# Side-chain substitutions in a minibinder against a Bacteroidota pyrophosphokinase

The target was 2-amino-4-hydroxy-6-hydroxymethyldihydropteridine pyrophosphokinase, a folate biosynthesis enzyme, from Bacteroidota. The site consisted largely of loops bearing basic and hydrophobic side chains, together with acidic strand residues and part of a helix.

Target sequence: MNTAYLLAGSNMGNRTAYLQQATKVIEEQCGSIIARSHIYETAAWGILDQPSFYNQAFAVQTSLTPEHLMQNLLHIEAMIGRKRVQKMGPRIIDLDILLVDDLVINTSLLTVPHRHLTERRFALTPLAEIAPHLIHPVAHKTIAELLAECGDRLGVERLDGV

Starting sequence of the 93-residue helical binder: RLREIQRRFKRLLDRFLDLIEREYPAPEFAYLLKELEKAFEYALGFFMKTGSIERAAEEFDQLERSGNYPPEEKRLIERSRQRNIEIFEEVLR

Co-folded model of the target and the binder:
Amino acid sequence: MNTAYLLAGSNMGNRTAYLQQATKVIEEQCGSIIARSHIYETAAWGILDQPSFYNQAFAVQTSLTPEHLMQNLLHIEAMIGRKRVQKMGPRIIDLDILLVDDLVINTSLLTVPHRHLTERRFALTPLAEIAPHLIHPVAHKTIAELLAECGDRLGVERLDGV
Amino acid sequence: RLREIQRRFKRLLDRFLDLIEREYPAPEFAYLLKELEKAFEYALGFFMKTGSIERAAEEFDQLERSGNYPPEEKRLIERSRQRNIEIFEEVLR
């Protein structure tokens, strides 16, 4: 039994509804959601003419191996989202594993902790809401410390009431 | 104009991504294909903010180092890195 910390993102259509749909399927196919952050809004990575992203972090208790969890998340992405019209376009749903307890995995099937976690304010902000004291097993710092040190200036705004 | 550069980059990138998805249809490549698509997105965003092709291409070096990829997958990552550079050089002409 592991606690996996996930990030869900959407910048297409009814973004809140897609995040809600993803959480329902995660509970059905991956494990129990024991914490969820507020939804946060951020710009689409400096890419012009795309809707902003909504991002939400989750803590999930799962009996799946990290690799099987990732395969299930890829399946959920495919089920909720149809093929994009454009590869570099808006995304219906994007599901990533940020951390799984203190595990370090570097395989072709999965990288944990997520290789960009420490550099991305849009991931650290919602994660710090639900797990501020969690220690990144490679950086040896808490999520709160990583957020405080994060050089990413991309704005991240909490959405109340969702 | 930055808007035109982005449009041309996306068009050339769409062709490349479509090609590699067809070349690598097996499920075991799904994670890598997702990570490559993200690496191109990060590279474009980083270039739009900094103007550096070299810094943008480092996303692919980081991807390769983050996993223990078999030789075929390493070749795909390097091919993608080189394609990223070629696309930027083309759209900036």
């Amino acid at each position: 039994m592991n606690t996996a910390y996930l990030l869900a993102g959407s910048n297409m259509g009814n973004r809140t509804a897609y995040l809600q749909q993803a959480t329902k399927v995660i509970e059905e196919q991956c494990g129990s959601i024991i914490a969820r952050s507020h939804i946060y809004e951020t710009a689409a990575w400096g890419i012009l003419d795309q809707p902003s992203f909504y991002n939400q972090a989750f803590a999930v208790q799962t009996s799946l191996t990290p690799e099987h969890l990732m395969q299930n998340l890829l399946h959920i992405e495919a089920m909720i989202g149809r093929k994009r019209v454009q590869k570099m376009g808006p995304r219906i749903i994007d599901l990533d594993i940020l951390l799984v307890d203190d595990l370090v995995i570097n395989t072709s099937l999965l990288t944990v902790p997520h290789r960009h976690l420490t550099e991305r304010r849009f991931a650290l902000t919602p994660l710090a809401e639900i797990a501020p004291h969690l220690i990144h097993p490679v950086a040896h710092k808490t999520i709160a410390e990583l957020l405080a040190e994060c050089g990413d200036r991309l704005g991240v705004e909490r959405l109340d009431g969702v | 104009r930055l808007r035109e550069i982005q449009r041309r980059f996306k068009r050339l990138l769409d062709r490349f991504l479509d090609l590699i998805e067809r070349e690598y249809p097996a499920p075991e490549f799904a994670y890598l294909l997702k990570e490559l698509e993200k690496a191109f997105e990060y590279a474009l965003g980083f270039f739009m903010k900094t103007g550096s092709i070299e810094r943008a291409a480092e996303e692919f070096d980081q991807l390769e180092r983050s996993g223990n990829y078999p030789p075929e997958e390493k070749r795909l990552i390097e091919r993608s890195r080189q394609r990223n550079i070629e696309i930027f050089e083309e759209v900036l002409r």

All structures and binding outcomes here were computed predictions, not laboratory measurements. Each trial modified the working design, meaning the best binder up to that point, and was compared with it.

## Trial 1: L2→F/R3→K

In binder helix 1, L2 grazed target L48, and R3 formed a salt bridge with target D49. For the L2→F/R3→K variant, predicted binding deteriorated.

K3 kept the bridge, but F2 found no stable partner, and binder D14 lost its hydrogen bond to the target K87 backbone. The larger ring apparently offered nothing, though either substitution could have caused the decline.

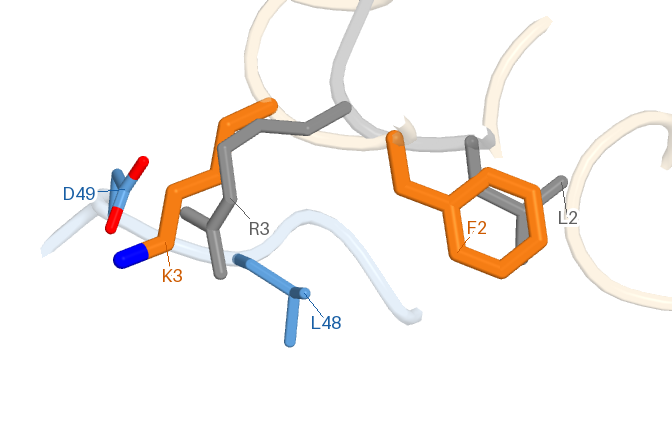
L2→F and R3→K beside target L48 and D49, with old side chains gray, new ones orange and target residues blue. The close-ups each come from a single predicted structure, whose polar contacts are dashed; some don't hold up in repeat predictions, and the text doesn't count them.

## Trial 2: D14→S

D14, in helix 1, lay against target K87 and hydrogen-bonded to its backbone. Once D14→S was introduced, the modelled interaction strengthened, and serine entered the working design.

S14 still touched K87. Binder L17 now reached target M88, while binder E37 gained a hydrogen bond to the M88 backbone and a salt bridge with target R91. A small, neutral side chain probably let this loop settle better against the binder.

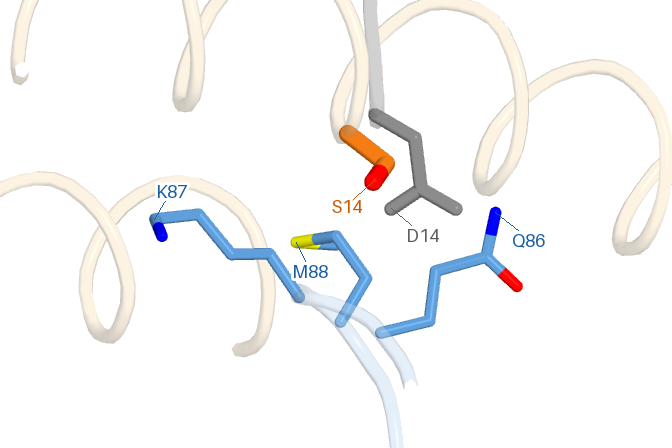
D14→S beside target Q86, K87 and M88.

## Trial 3: S14→E/S66→D

Binder S14 touched target K87, while S66 in helix 3 hydrogen-bonded to target T111 and rested against T111 and R115. The predicted change in binding for S14→E/S66→D was a decrease.

E14 still met K87, but D66 kept only R115, and the recently gained L17 contact and E37 salt bridge disappeared. Both a bulkier acid at 14 and the loss of bonding to T111 plausibly contributed.

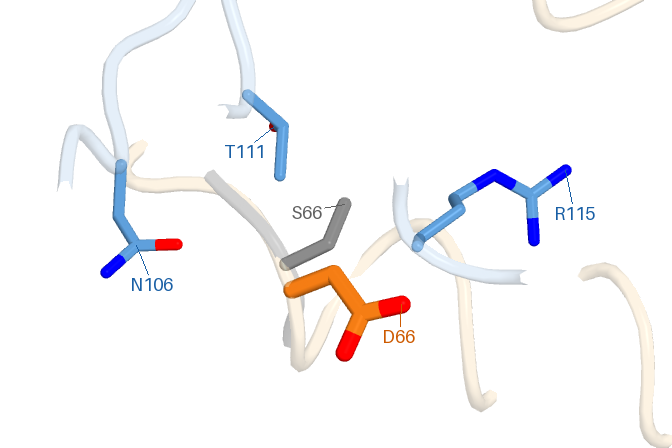
S66→D with target N106, T111 and R115.

## Trial 4: A30→I/L44→F

In helix 2, A30 skimmed target L74, and L44 leaned on target I47. For the A30→I/L44→F variant, binding was predicted to worsen.

I30 made fuller contact with L74, and F44 stayed on I47, so the contacts did not explain the decline.

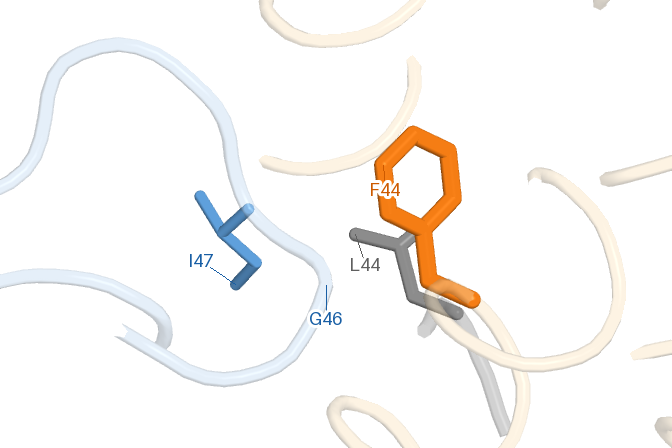
L44→F near target G46 and I47.

## Trial 5: K34→Y/G45→K

K34, in helix 2, formed salt bridges with target E77, D94 and D96, hydrogen-bonded to the L95 backbone and lay against L74. Binder G45 sat at the fringe of target W45, G46 and I47. With K34→Y/G45→K in place, the predicted interaction weakened sharply.

The binder could no longer be placed reliably. Tyrosine presumably could not replace lysine's charge in the acidic cluster, although a long side chain at 45 may also have crowded the neighbouring target loop.

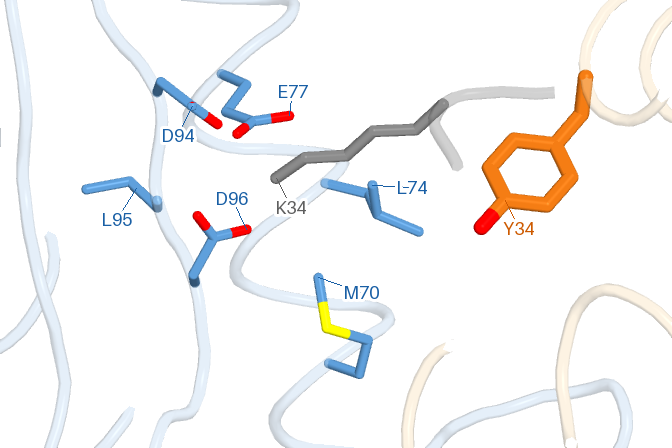
K34→Y, overlaid on the earlier design's pose, among target L74, E77, D94, L95 and D96.

## Trial 6: L13→A/F46→I

L13 in helix 1 contacted target M88, and F46 in helix 2 contacted target W45. The computed effect of L13→A/F46→I was an increase in binding, and both were carried forward.

Each smaller residue kept its partner, and binder F9 joined the packing around M88. Trimming bulk may have improved the fit around that methionine, but neither substitution was tested alone.

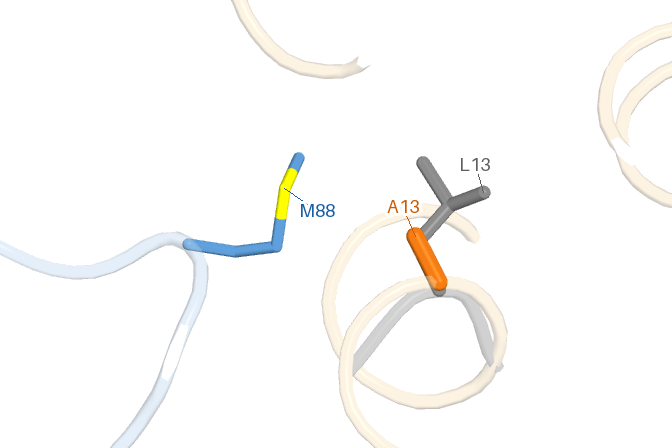
L13→A next to target M88.

## Trial 7: A13→L/I46→K

Binder A13 now sat against target M88, and I46 against target W45. For the A13→L/I46→K variant, expected binding deteriorated.

L13 still met M88, but K46 had no lasting contact. Binder L17 left M88, and S14 lost a hydrogen bond that it made to the target K87 backbone in the working design. Leucine may have displaced the loop, while lysine probably suited W45 less than a hydrophobic residue did.

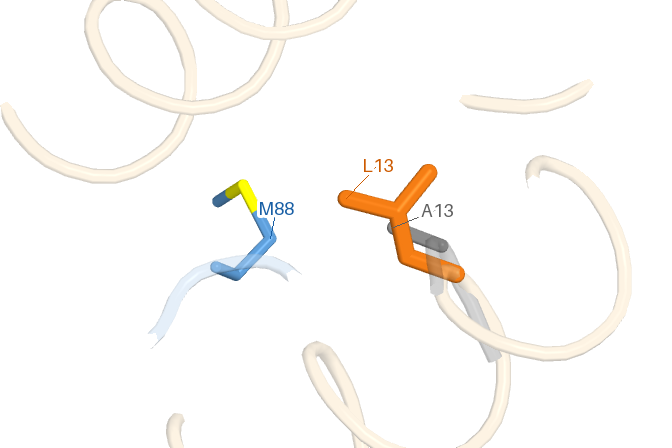
A13→L next to target M88.

## Trial 8: K38→I/E73→R

K38 in helix 2 paired with target D94 and D96, whereas E73 in helix 4 only brushed target S108. Once K38→I/E73→R was introduced, the modelled interaction weakened.

I38 lost both salt bridges, and binder K34 lost its own to D94. R73 gained a hydrogen bond to S108, which seemingly could not make up for removing a positive charge from beside the aspartates.

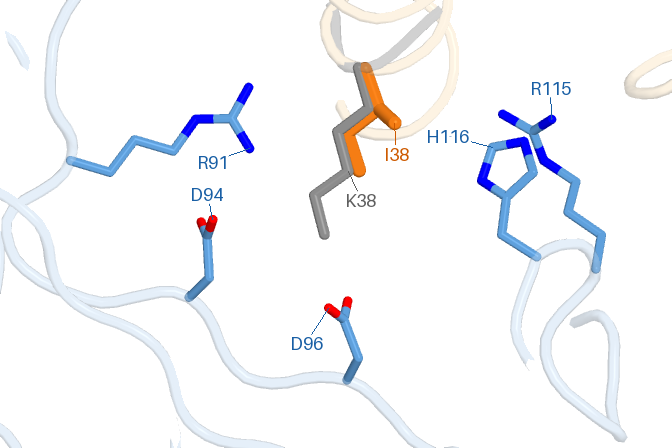
K38→I among target R91, D94, D96, R115 and H116.

## Trial 9: R3→H/F9→L

In helix 1, R3 paired with target D49, and F9 touched target M88. The predicted result of R3→H/F9→L was a drop in binding.

H3 lay against target L48 with no salt bridge, and L9 made no consistent contact. Histidine, being mostly neutral, was probably a poor partner for D49, and leucine seemed too short to reach M88.

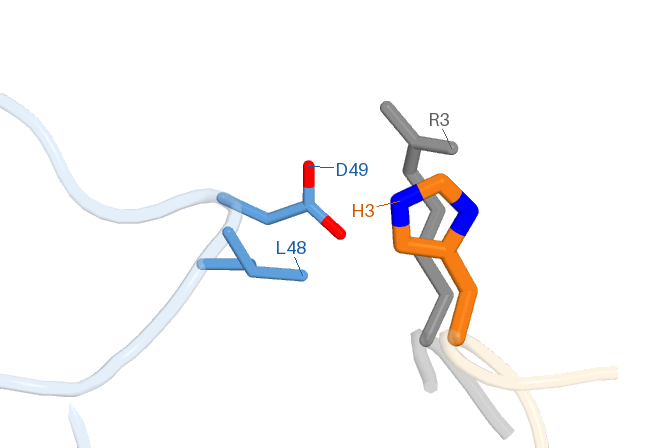
R3→H beside target L48 and D49.

## Trial 10: E59→D/E73→Q

E59 in helix 3 made a salt bridge with target R115 and a hydrogen bond to H116; binder E73 grazed target S108. For the E59→D/E73→Q variant, predicted binding improved, and both joined the working design.

The new residues kept the same contacts, and binder Y42 came away from target W45, leaving no evident cause for the gain. The shorter acid may have held R115 with less flexibility, or removing the charge at 73 may have helped.

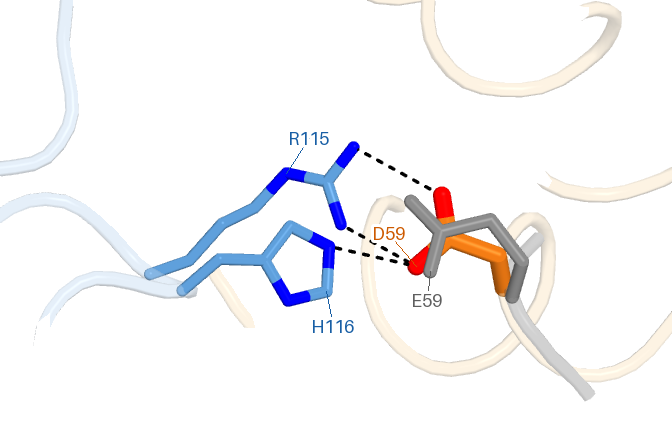
E59→D with target R115 and H116.

## Trial 11: E28→Q/Q62→I

E28 in helix 2 skirted target S108 and L109, while Q62 in helix 3 hydrogen-bonded to the backbone and side chain of target R115. After E28→Q/Q62→I, the computed interaction remained about the same, and the pair was not kept.

Q28 stayed peripheral. I62 lay against R115 without hydrogen bonds, and binder K38 gained contact with target R91. The lost bonds were perhaps dispensable, or offset by other changes.

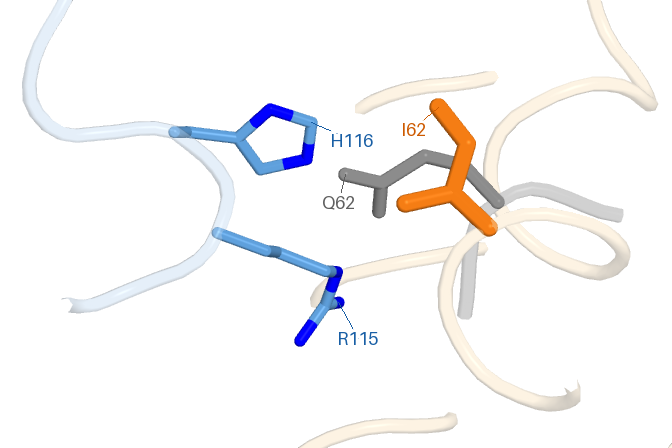
Q62→I with target R115 and H116.

## Trial 12: Q6→R/S14→D

In helix 1, Q6 rested on target I47 and L48 and bonded to the L48 backbone, while S14 bonded to the target K87 backbone. The predicted change for Q6→R/S14→D was weaker binding.

R6 touched target L48 and D49 but lost I47 and the hydrogen bond. D14 bonded to the backbones of target K87 and M88, while binder E37 lost its bond to M88. Aspartate had already fared worse than serine here and probably contributed again.

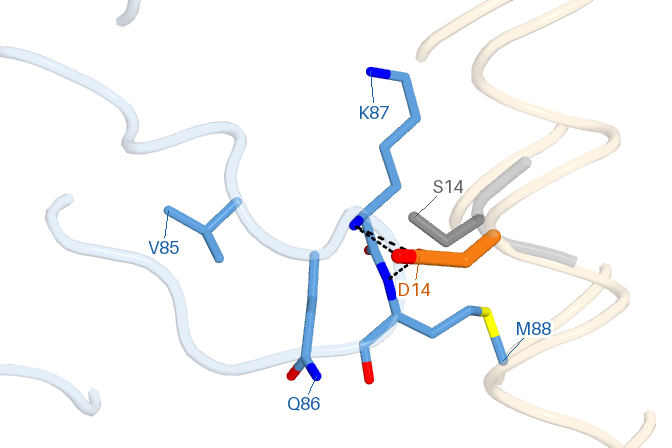
S14→D along target V85, Q86, K87 and M88.

## Trial 13: Y31→H

Y31, in helix 2, nestled among target M70, L109 and L110 and hydrogen-bonded to the T111 backbone. For the Y31→H variant, predicted binding deteriorated greatly.

H31 kept the hydrophobic neighbours but lost the hydrogen bond, and binder K34 came off target L74. The smaller, more polar ring probably could not both fill this patch and reach the backbone as tyrosine had.

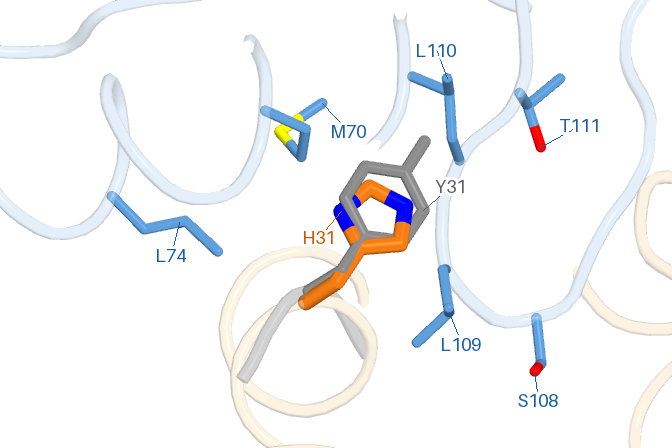
Y31→H among target M70, L74, L109, L110 and T111.

## Trial 14: S14→D/L17→D

Binder S14 bonded to the target K87 backbone, and L17, a turn along helix 1, covered target K87 and M88. Once S14→D/L17→D was introduced, the modelled interaction weakened severely.

D14 kept the bond, but D17 touched only K87, and binder E37 lost its hydrogen bond to M88. The drop exceeded that of the other variants with an acid at 14, suggesting that a charge in place of leucine's nonpolar surface was costly.

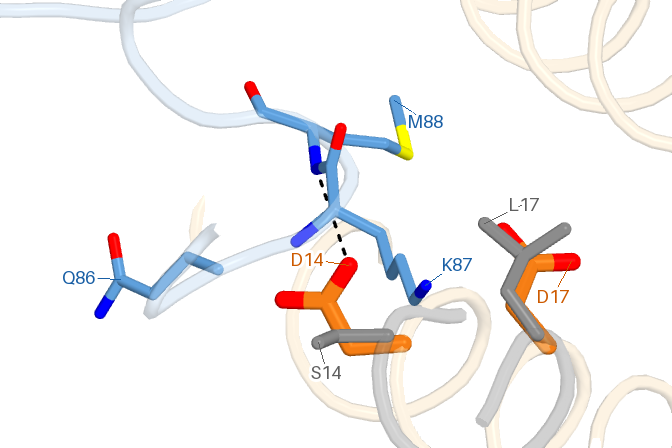
S14→D and L17→D beside target Q86, K87 and M88.

## Trial 15: F40→L/Y42→R

In helix 2, F40 met target M88, and Y42 met target H116. The computed binding change for F40→L/Y42→R was negligible, so the working design stood.

Both contacts survived, although R42 came near the like charge of target R120. These positions apparently tolerated other side chains that preserved the packing.

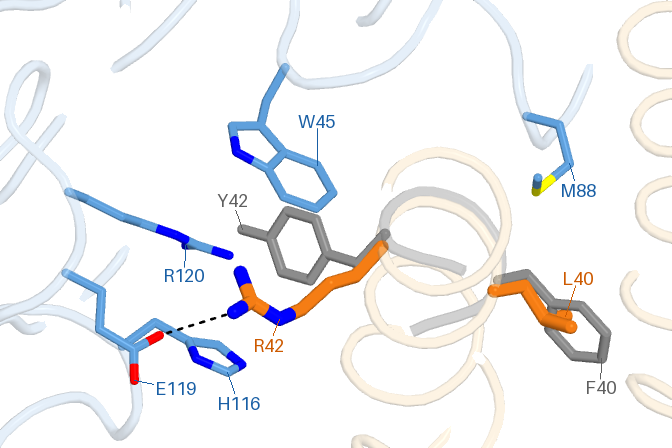
F40→L and Y42→R with target W45, M88, H116 and R120.

## Trial 16: E41→Y/G67→R

E41 in helix 2 lay against target M88 and paired with R91. G67, in a binder loop, lightly touched target N106, T107 and T111. For the E41→Y/G67→R variant, predicted binding fell steeply.

Y41 turned to target I47 and Q50, giving up the salt bridge. R67 only grazed N106, and its binder neighbours S66 and N68 lost their backbone hydrogen bonds to T111 and N106. Losing either the charge pair or glycine's conformational freedom could have been responsible.

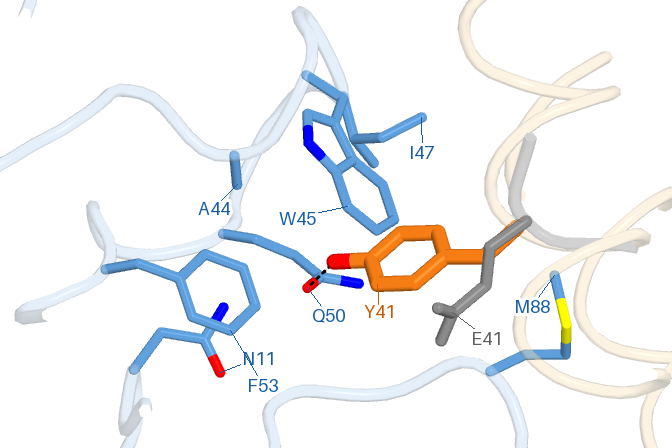
E41→Y near target W45, I47, Q50 and M88.

## Trial 17: E28→D/R55→E

Binder E28 lay at the edge of target S108 and L109, and R55 in helix 3 had no regular target partner. With E28→D/R55→E introduced, the predicted interaction was essentially unaltered, and neither was retained.

D28 brushed L109, and E55 remained unengaged. Binder Q62 lost its bond to the target R115 backbone, but both substituted positions were probably too peripheral to matter much.

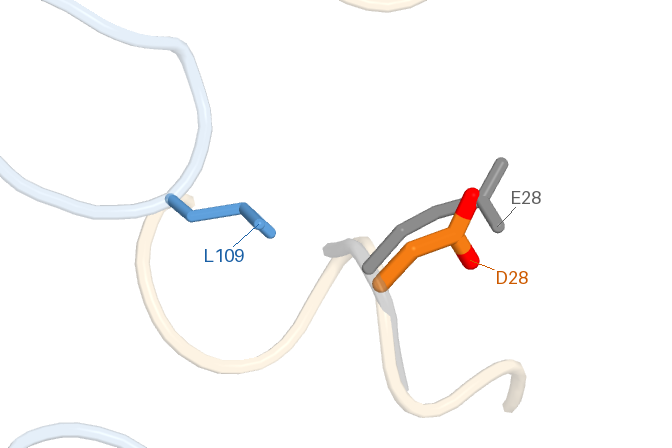
E28→D beside target L109.

## The final design and the target's preferences

The best design came from trial 10 and carried L13→A/D14→S/F46→I/E59→D/E73→Q. It was predicted to bind far better than the starting binder, with a confidently modelled interface.

Final sequence: RLREIQRRFKRLASRFLDLIEREYPAPEFAYLLKELEKAFEYALGIFMKTGSIERAAEDFDQLERSGNYPPEQKRLIERSRQRNIEIFEEVLR

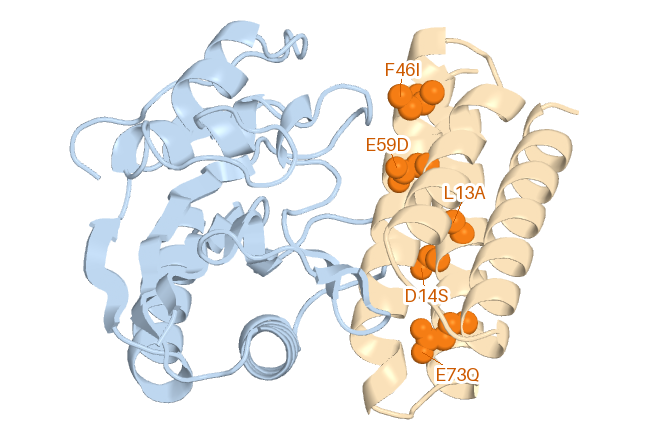
The final complex, with the target pale blue, the binder pale orange and side chains that differ from the start as orange spheres.

The predictions favored a helix 2 that matched the target's charges: lysines at 34 and 38 against target D94 and D96, and glutamates at 37 and 41 against target R91. Tyrosine at binder position 31, combining hydrophobic packing with a hydrogen bond to the target backbone, was the clearest individual requirement.

Around target K87 and M88, they favored small binder residues, serine at 14 and possibly alanine at 13, flanked by hydrophobic F9 and L17. Binder R3 and Q6 held the target's I47–D49 loop, an acid at 59 engaged target R115 and H116, and the binder's S66–N68 backbone bonded to target T111 and N106.

Variants were predicted to bind worse when they put acids at binder positions 14, 17 or 66, lysine at 46, or uncharged residues at 34, 38 or 41, although most of that evidence came from paired substitutions. Enlarging hydrophobic side chains at the edge of the interface brought no predicted benefit.